User: What surface does this nanobody cover on its target, a universal stress protein from Actinomycetes?

Target: MAVVVGYVATKEGRAALRRAAEECELRHAKLIVINSQRGGKDFDADEAAKFEEELERIQAKLTELGIENEVRQLVRGNEPAEDLIAVAEEESAAFIVIGLRRRTPVGKLILGSNAQRILLDATCPVLAVKADKEA

Starting nanobody: EVQLVESGGRLVRTGGSLRLSCAASGRTFSRYSMGWFRQAPGKEREVVAAIGWVGIISWHADFVKGRFTISRDNAKNTVYLQMNSLKPEDTAVYYCAADDKLRASDEYDYWGQGTQVTVSS

Predicted starting complex, target first:
Amino acid sequence: MAVVVGYVATKEGRAALRRAAEECELRHAKLIVINSQRGGKDFDADEAAKFEEELERIQAKLTELGIENEVRQLVRGNEPAEDLIAVAEEESAAFIVIGLRRRTPVGKLILGSNAQRILLDATCPVLAVKADKEA
Amino acid sequence: EVQLVESGGRLVRTGGSLRLSCAASGRTFSRYSMGWFRQAPGKEREVVAAIGWVGIISWHADFVKGRFTISRDNAKNTVYLQMNSLKPEDTAVYYCAADDKLRASDEYDYWGQGTQVTVSS
């Protein structure tokens, strides 16, 4: 059994990853972590290095706890939603986990284009996770 | 943010048993994976055991495997360390720690003040 999570280095992404890891703990499932960077901009080497380091720490944590896991970095140019859906189908995932971005102080939760795409096009259940409001 | 307070450390004889408790204050205790660590005088702190968010999956260091058991009760916001077959080399200050950033045991975010365990020969 596999669970697929879309991960970005944000509060929402960490919440999604933690919840996905909890679900894998509960179900004895393999966790597939999808790292997808849109744009591949001139974020420069510093941001890329921080991202790679964080992925290594995540794998070390999951392995320490005995959660079977795989981290995949996806092909540049693909949209994050397409990547997640493709991997979920390939792995016959039980569900996809995604993080929802909260708006600034005046905002409501608004579904971004990637979240809408995943909800509409995924062939497995989708678990959407919000970050905790308290800092 | 979570505050951790260990208790239960005391003097016991070789071969004895002891259960440590770590009380966490905070409504979001279940968001943390937890660990127990120890530090003997003049030695570096070392990880003893770690436990996942639900409490189903745990890991124990080889030097305590079969003797110590980590567990957690999320309803009581508490993590435990059951220590059996204690040896003098288990003498140390024991610390409870919480991970909020998906870090391996050497980089946990929040730490308790520690509780002293002394095992006499």

Advisor: It covers two helical stretches of the target, around R18 to L26 and R57 to L65, where charged and hydrophobic side chains mix, and reaches D132 near the C-terminus. Every structure and binding outcome here is computed, and none comes from measurement. Numbering is sequential along each chain and follows no antibody scheme.

User: With the start as the incumbent, what does W53->R do?

Advisor: It is predicted to destabilize the complex. In CDR2, W53 lies against target R18, A21, E22 and L65. Arginine yields no reliable pose, plausibly because it lacks that broad aromatic face.

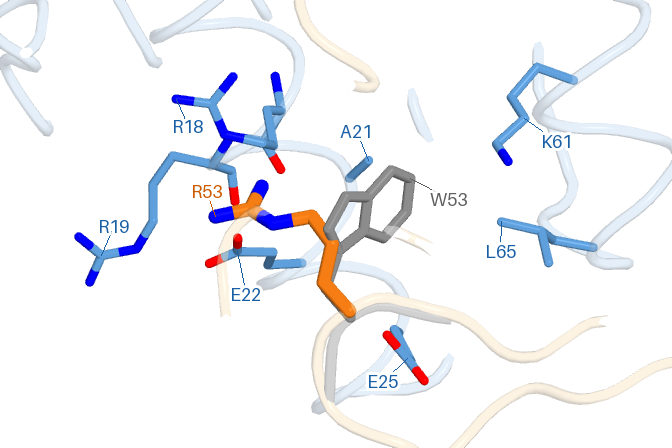
W53->R overlaid on the incumbent's pose, with the old side chain gray, the new one orange, and target residues including R18, E22 and L65 blue. The close-ups each come from a single predicted structure, whose polar contacts are dashed; the description keeps to bonds found in a majority of the models.

User: And W59->R/D99->Q?

Advisor: Predicted binding is weaker, with no dependable placement. CDR2's W59 only grazes target E64, while CDR3's D99 forms a salt bridge with target K61. Losing that charge pair may matter, but neither substitution is isolated.

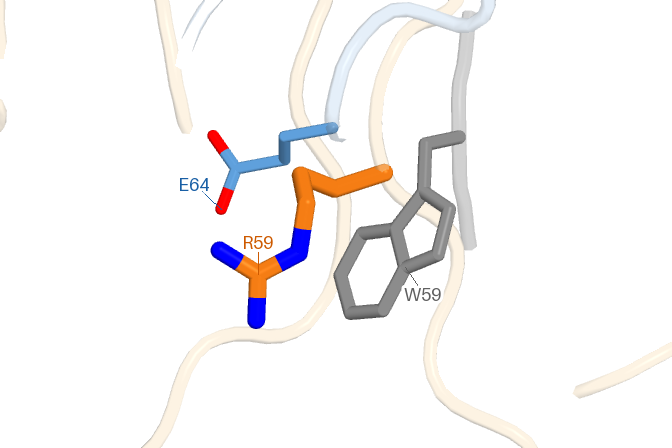
W59->R beside target E64.

User: How does I57->H fare?

Advisor: It is inferior by the score. CDR2's I57 rests on target E25 and L65. Histidine may suit that spot less well, though its contacts are uncertain.

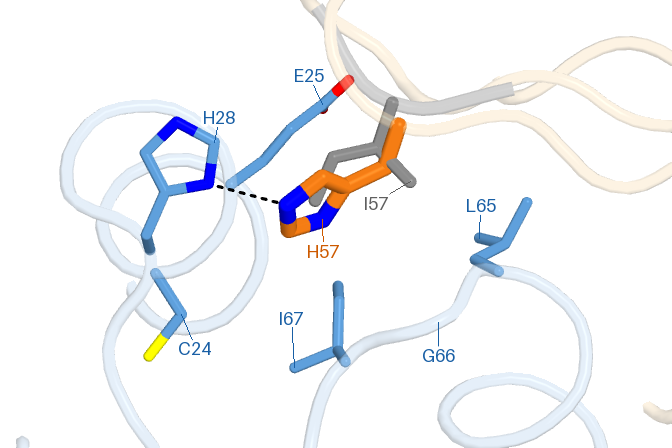
I57->H near target E25, H28 and L65.

User: What about R31->M/W53->L/R103->Y?

Advisor: This candidate is predicted to impair binding. It removes like-charge pairings of CDR1's R31 with target R18 and CDR3's R103 with target R57, but sacrifices the tryptophan ring and R31's salt bridge to target D132. No convincing pose emerges.

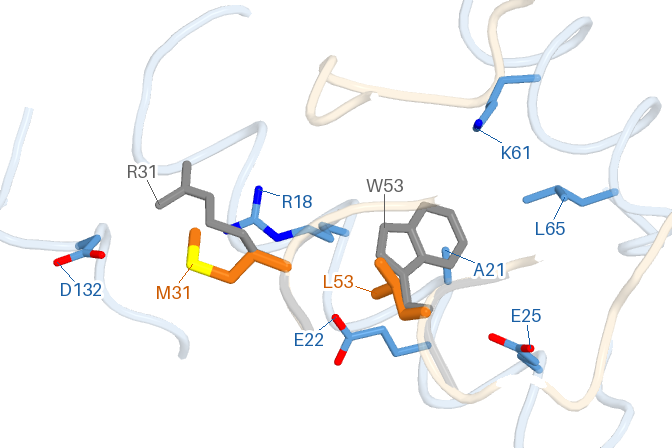
R31->M/W53->L near target R18, E22 and D132.

User: And I51->Y/G52->Y?

Advisor: The pair is predicted to destabilize the complex. Both original CDR2 residues only brush the target, near L65. Added rings could crowd the loop, although the resulting geometry is unresolved.

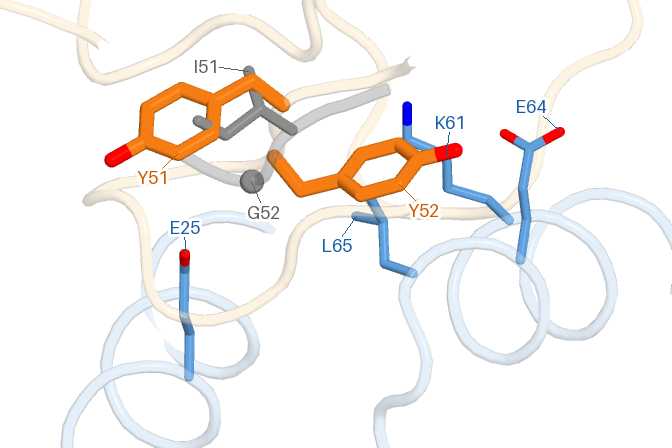
I51->Y/G52->Y near target E25 and L65.

User: What happens with L102->G/S105->D in CDR3?

Advisor: Predicted binding weakens, and the placement becomes uncertain. L102 touches target L17, and S105 hydrogen-bonds to target E64. Glycine removes a hydrophobic side chain, while aspartate could repel the glutamate.

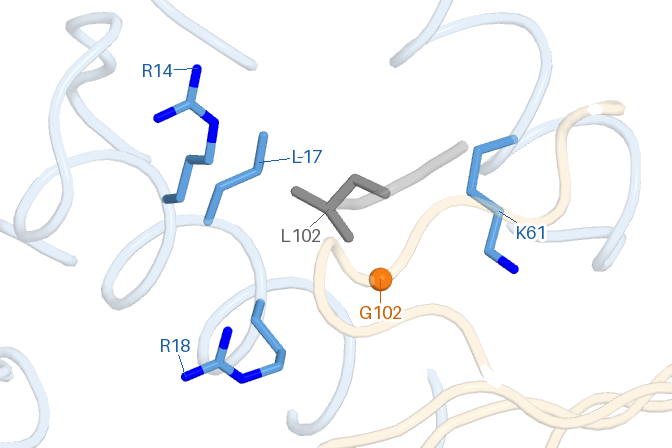
L102->G near target L17, R18 and K61.

User: How about I51->Y/V54->N/R103->E?

Advisor: By the score, it is inferior. Glutamate could complement target R57, but the candidate also enlarges binder position 51 and makes position 54, which leans on target E25, polar. No trustworthy structure separates these effects.

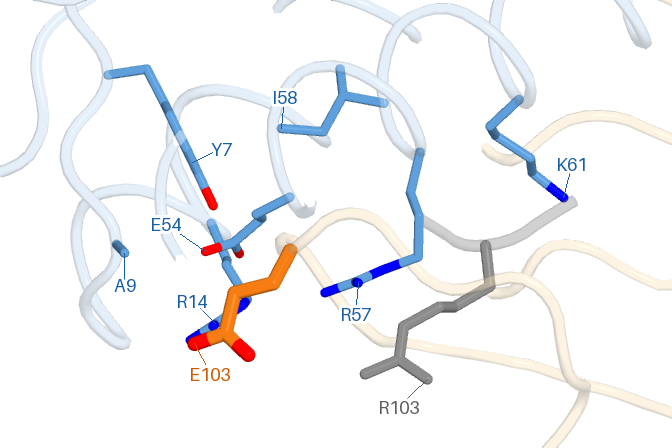
R103->E near target R57 and K61.

User: What does G55->A do?

Advisor: It is predicted to impair binding, leaving no settled pose. This CDR2 glycine hydrogen-bonds through its backbone to target E25, perhaps in a conformation that alanine adopts poorly.

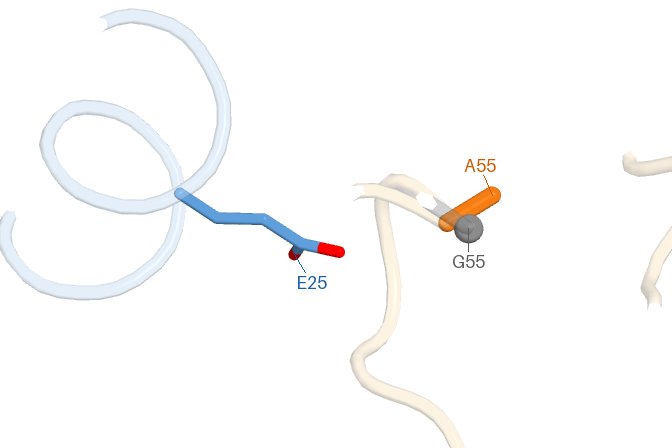
G55->A beside target E25.

User: And G52->R/W53->T/V54->K?

Advisor: Predicted binding is weaker, so the start remains the incumbent. Positive charges might suit target E22 and E25, yet no clear arrangement appears. Crowding at binder position 52 or losing W53's packing could outweigh any attraction.

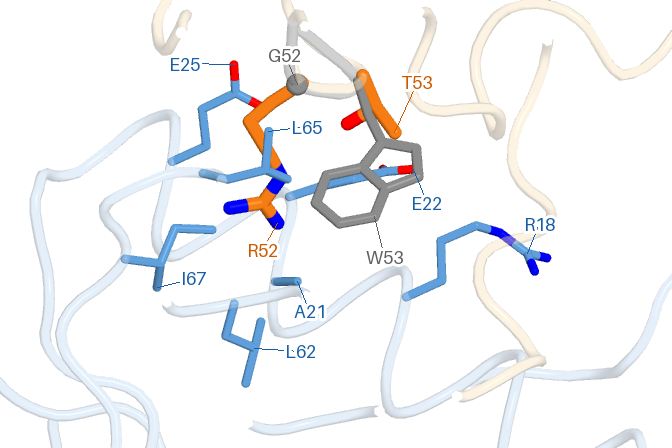
G52->R/W53->T near target E22, E25 and L65.

User: What about I57->W/L102->F?

Advisor: This candidate is predicted to stabilize the complex and becomes the incumbent. Where leucine meets target L17, F102 also reaches target R18, A21, I58, K61 and L62, spanning both helices. W57 keeps its hold on target E25 and trades L65 for H28, G66 and I67. Elsewhere, binder R27 gains a hydrogen bond to target A135's backbone, and binder V54 and A104 gain contact with target E22 and A60, respectively. Fuller packing probably helps, but neither substitution earns sole credit.

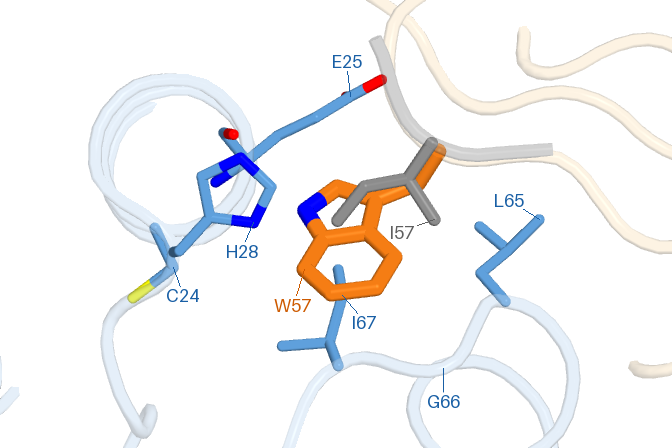
I57->W near target E25, H28, G66 and I67.

User: How does W53->N fare on that background?

Advisor: Predicted binding is far weaker, with no credible pose. The incumbent's W53 spans target R18, A21, E22, K61 and L65, a surface that small, polar asparagine presumably cannot cover.

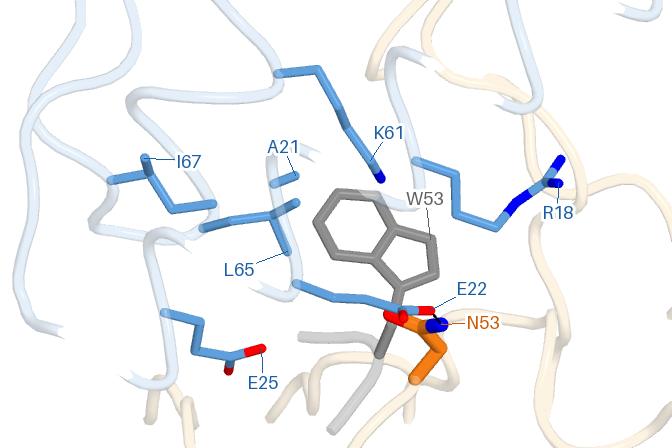
W53->N near target R18, A21, K61 and L65.

User: And I51->F/G52->V/R103->A?

Advisor: It is far inferior by the score and cannot be placed reliably. Alanine removes the like charge near target R57, but the other substitutions add bulk where CDR2 skims target L65. Loop distortion is one possible cause.

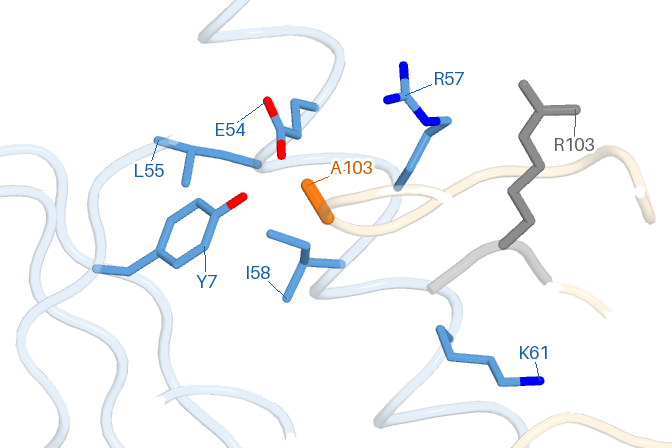
R103->A near target R57, I58 and K61.

User: What happens with R31->Q/W57->V/S105->Y?

Advisor: Predicted binding is far stronger, making this the incumbent. Q31 stays against target R18 without the like charge and hydrogen-bonds to target D132. V57 keeps target E25 and I67, regaining L65 in place of H28 and G66. Y105 lies against target E64, where serine offers a backbone hydrogen bond. Binder R27 loses its contacts with target A135. Less repulsion and a closer fit may both contribute, in unknown shares.

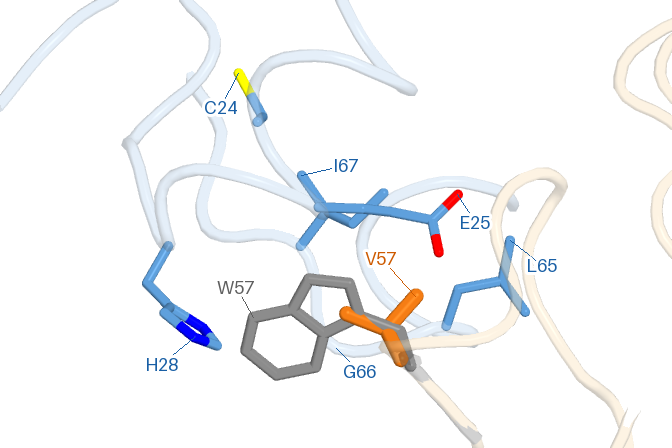
W57->V near target E25, L65 and I67.

User: How about G52->S/I56->F?

Advisor: The pair is predicted to destabilize the complex severely. CDR2's I56 sits against target E25 and L26, with its backbone bonded to E25. Either enlargement could disturb that fit, but the new contacts are undetermined.

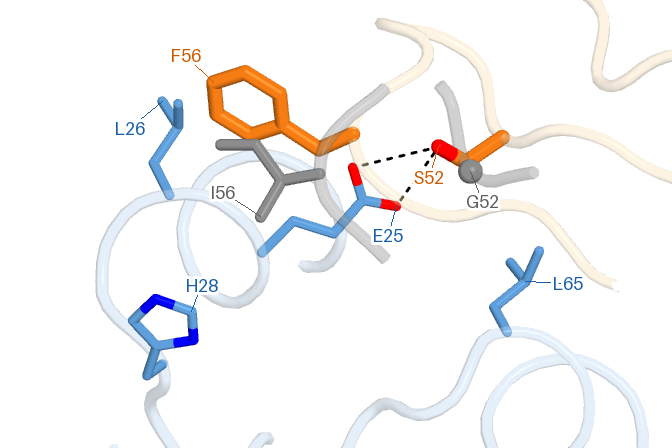
G52->S/I56->F near target E25, L26 and L65.

User: And G52->H/V54->R/I56->N?

Advisor: This candidate is predicted to impair binding greatly and finds no definite pose. Binder V54 and I56 together cover target E22, E25 and L26. Polar replacements may spoil that packing, and histidine may crowd the loop.

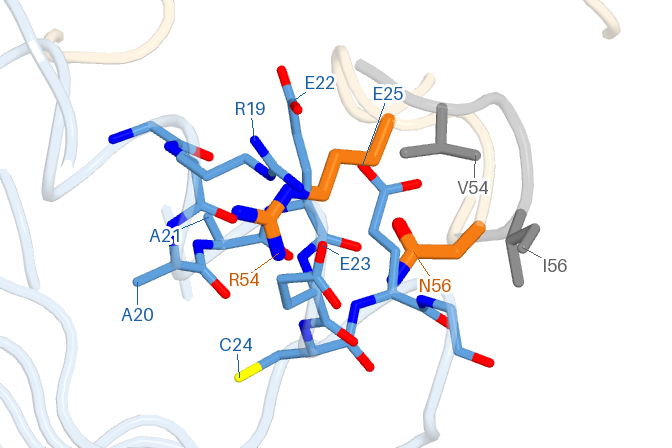
V54->R/I56->N near target E22, E25 and L26.

User: What does V57->T do?

Advisor: Predicted binding is essentially unchanged, so the incumbent keeps valine. The similarly shaped threonine adds a hydrogen bond to target E25 but loses contact with L65, while binder W59 settles against target E64. These changes may cancel.

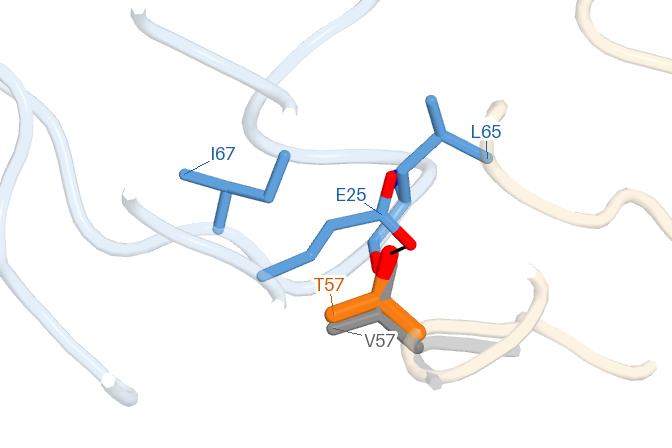
V57->T near target E25, L65 and I67.

User: And A104->P?

Advisor: It is superior by the score and is carried forward. This CDR3 alanine only grazes target E64, whereas proline presses against target R57 and A60, and binder E107 gains a salt bridge to target R57. Proline may also steady the loop.

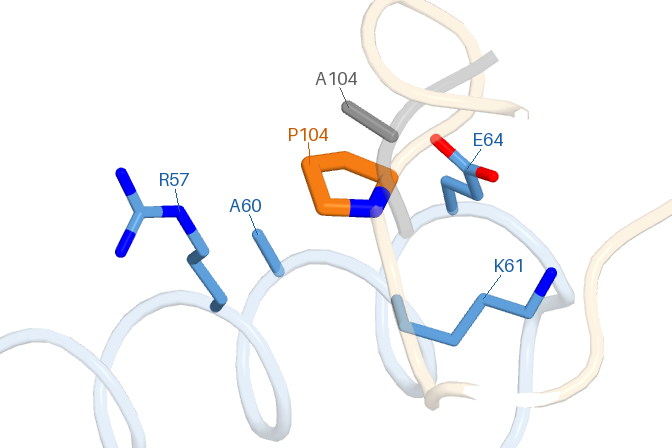
A104->P near target R57, A60 and E64.

User: What about T28->M/Y108->L?

Advisor: Predicted binding is much weaker, without a reliable pose. CDR1's T28 has no lasting target contact, while CDR3's Y108 hydrogen-bonds to target K61. Leucine's side chain cannot make that bond, a plausible cause that this pair does not isolate.

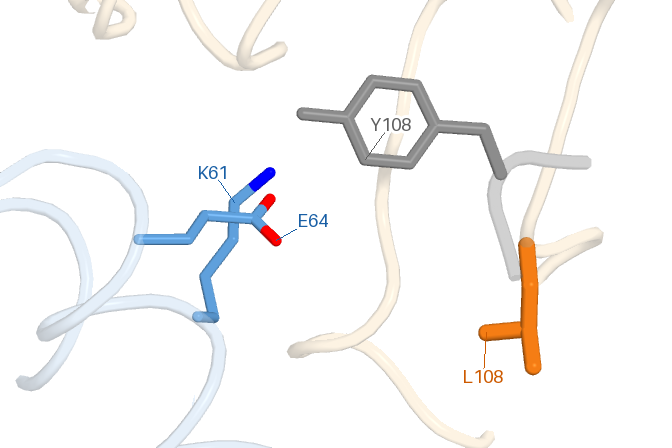
Y108->L near target K61 and E64.

User: Which design ranks highest overall?

Advisor: The incumbent carrying R31->Q/I57->V/L102->F/A104->P/S105->Y does. Its predicted binding is far stronger than the start's, and its interface is modelled with confidence.

Its sequence: EVQLVESGGRLVRTGGSLRLSCAASGRTFSQYSMGWFRQAPGKEREVVAAIGWVGIVSWHADFVKGRFTISRDNAKNTVYLQMNSLKPEDTAVYYCAADDKFRPYDEYDYWGQGTQVTVSS

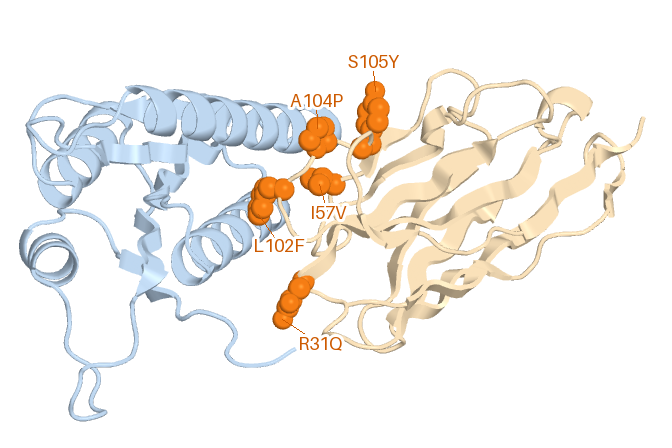
The whole final complex, with the target pale blue, the binder pale orange and the side chains that differ from the start as orange spheres.

User: What does this target want from a binder?

Advisor: The predictions favor a CDR2 whose backbone, from position 53 to 57, hydrogen-bonds to target E25. That loop does best with tryptophan at 53 and glycine at 55, both supported by single substitutions, and with compact valine or threonine at 57. Keeping binder G52, V54 and I56 also looks favorable, though they change only in combinations.

In CDR3, the predictions favor proline at 104 against target R57 and A60. With less direct support, they favor aromatic F102 between the helices, Y105 against target E64, and neutral Q31 in CDR1 beside target R18. Binder S33, D99 and Y108 supply polar partners for target K61, and binder E107 pairs with target R57.

The predictions disfavor replacing binder W53 or G55 and placing histidine at 57, as well as combinations that enlarge position 52, make 54 or 56 polar, or remove the partners of target K61.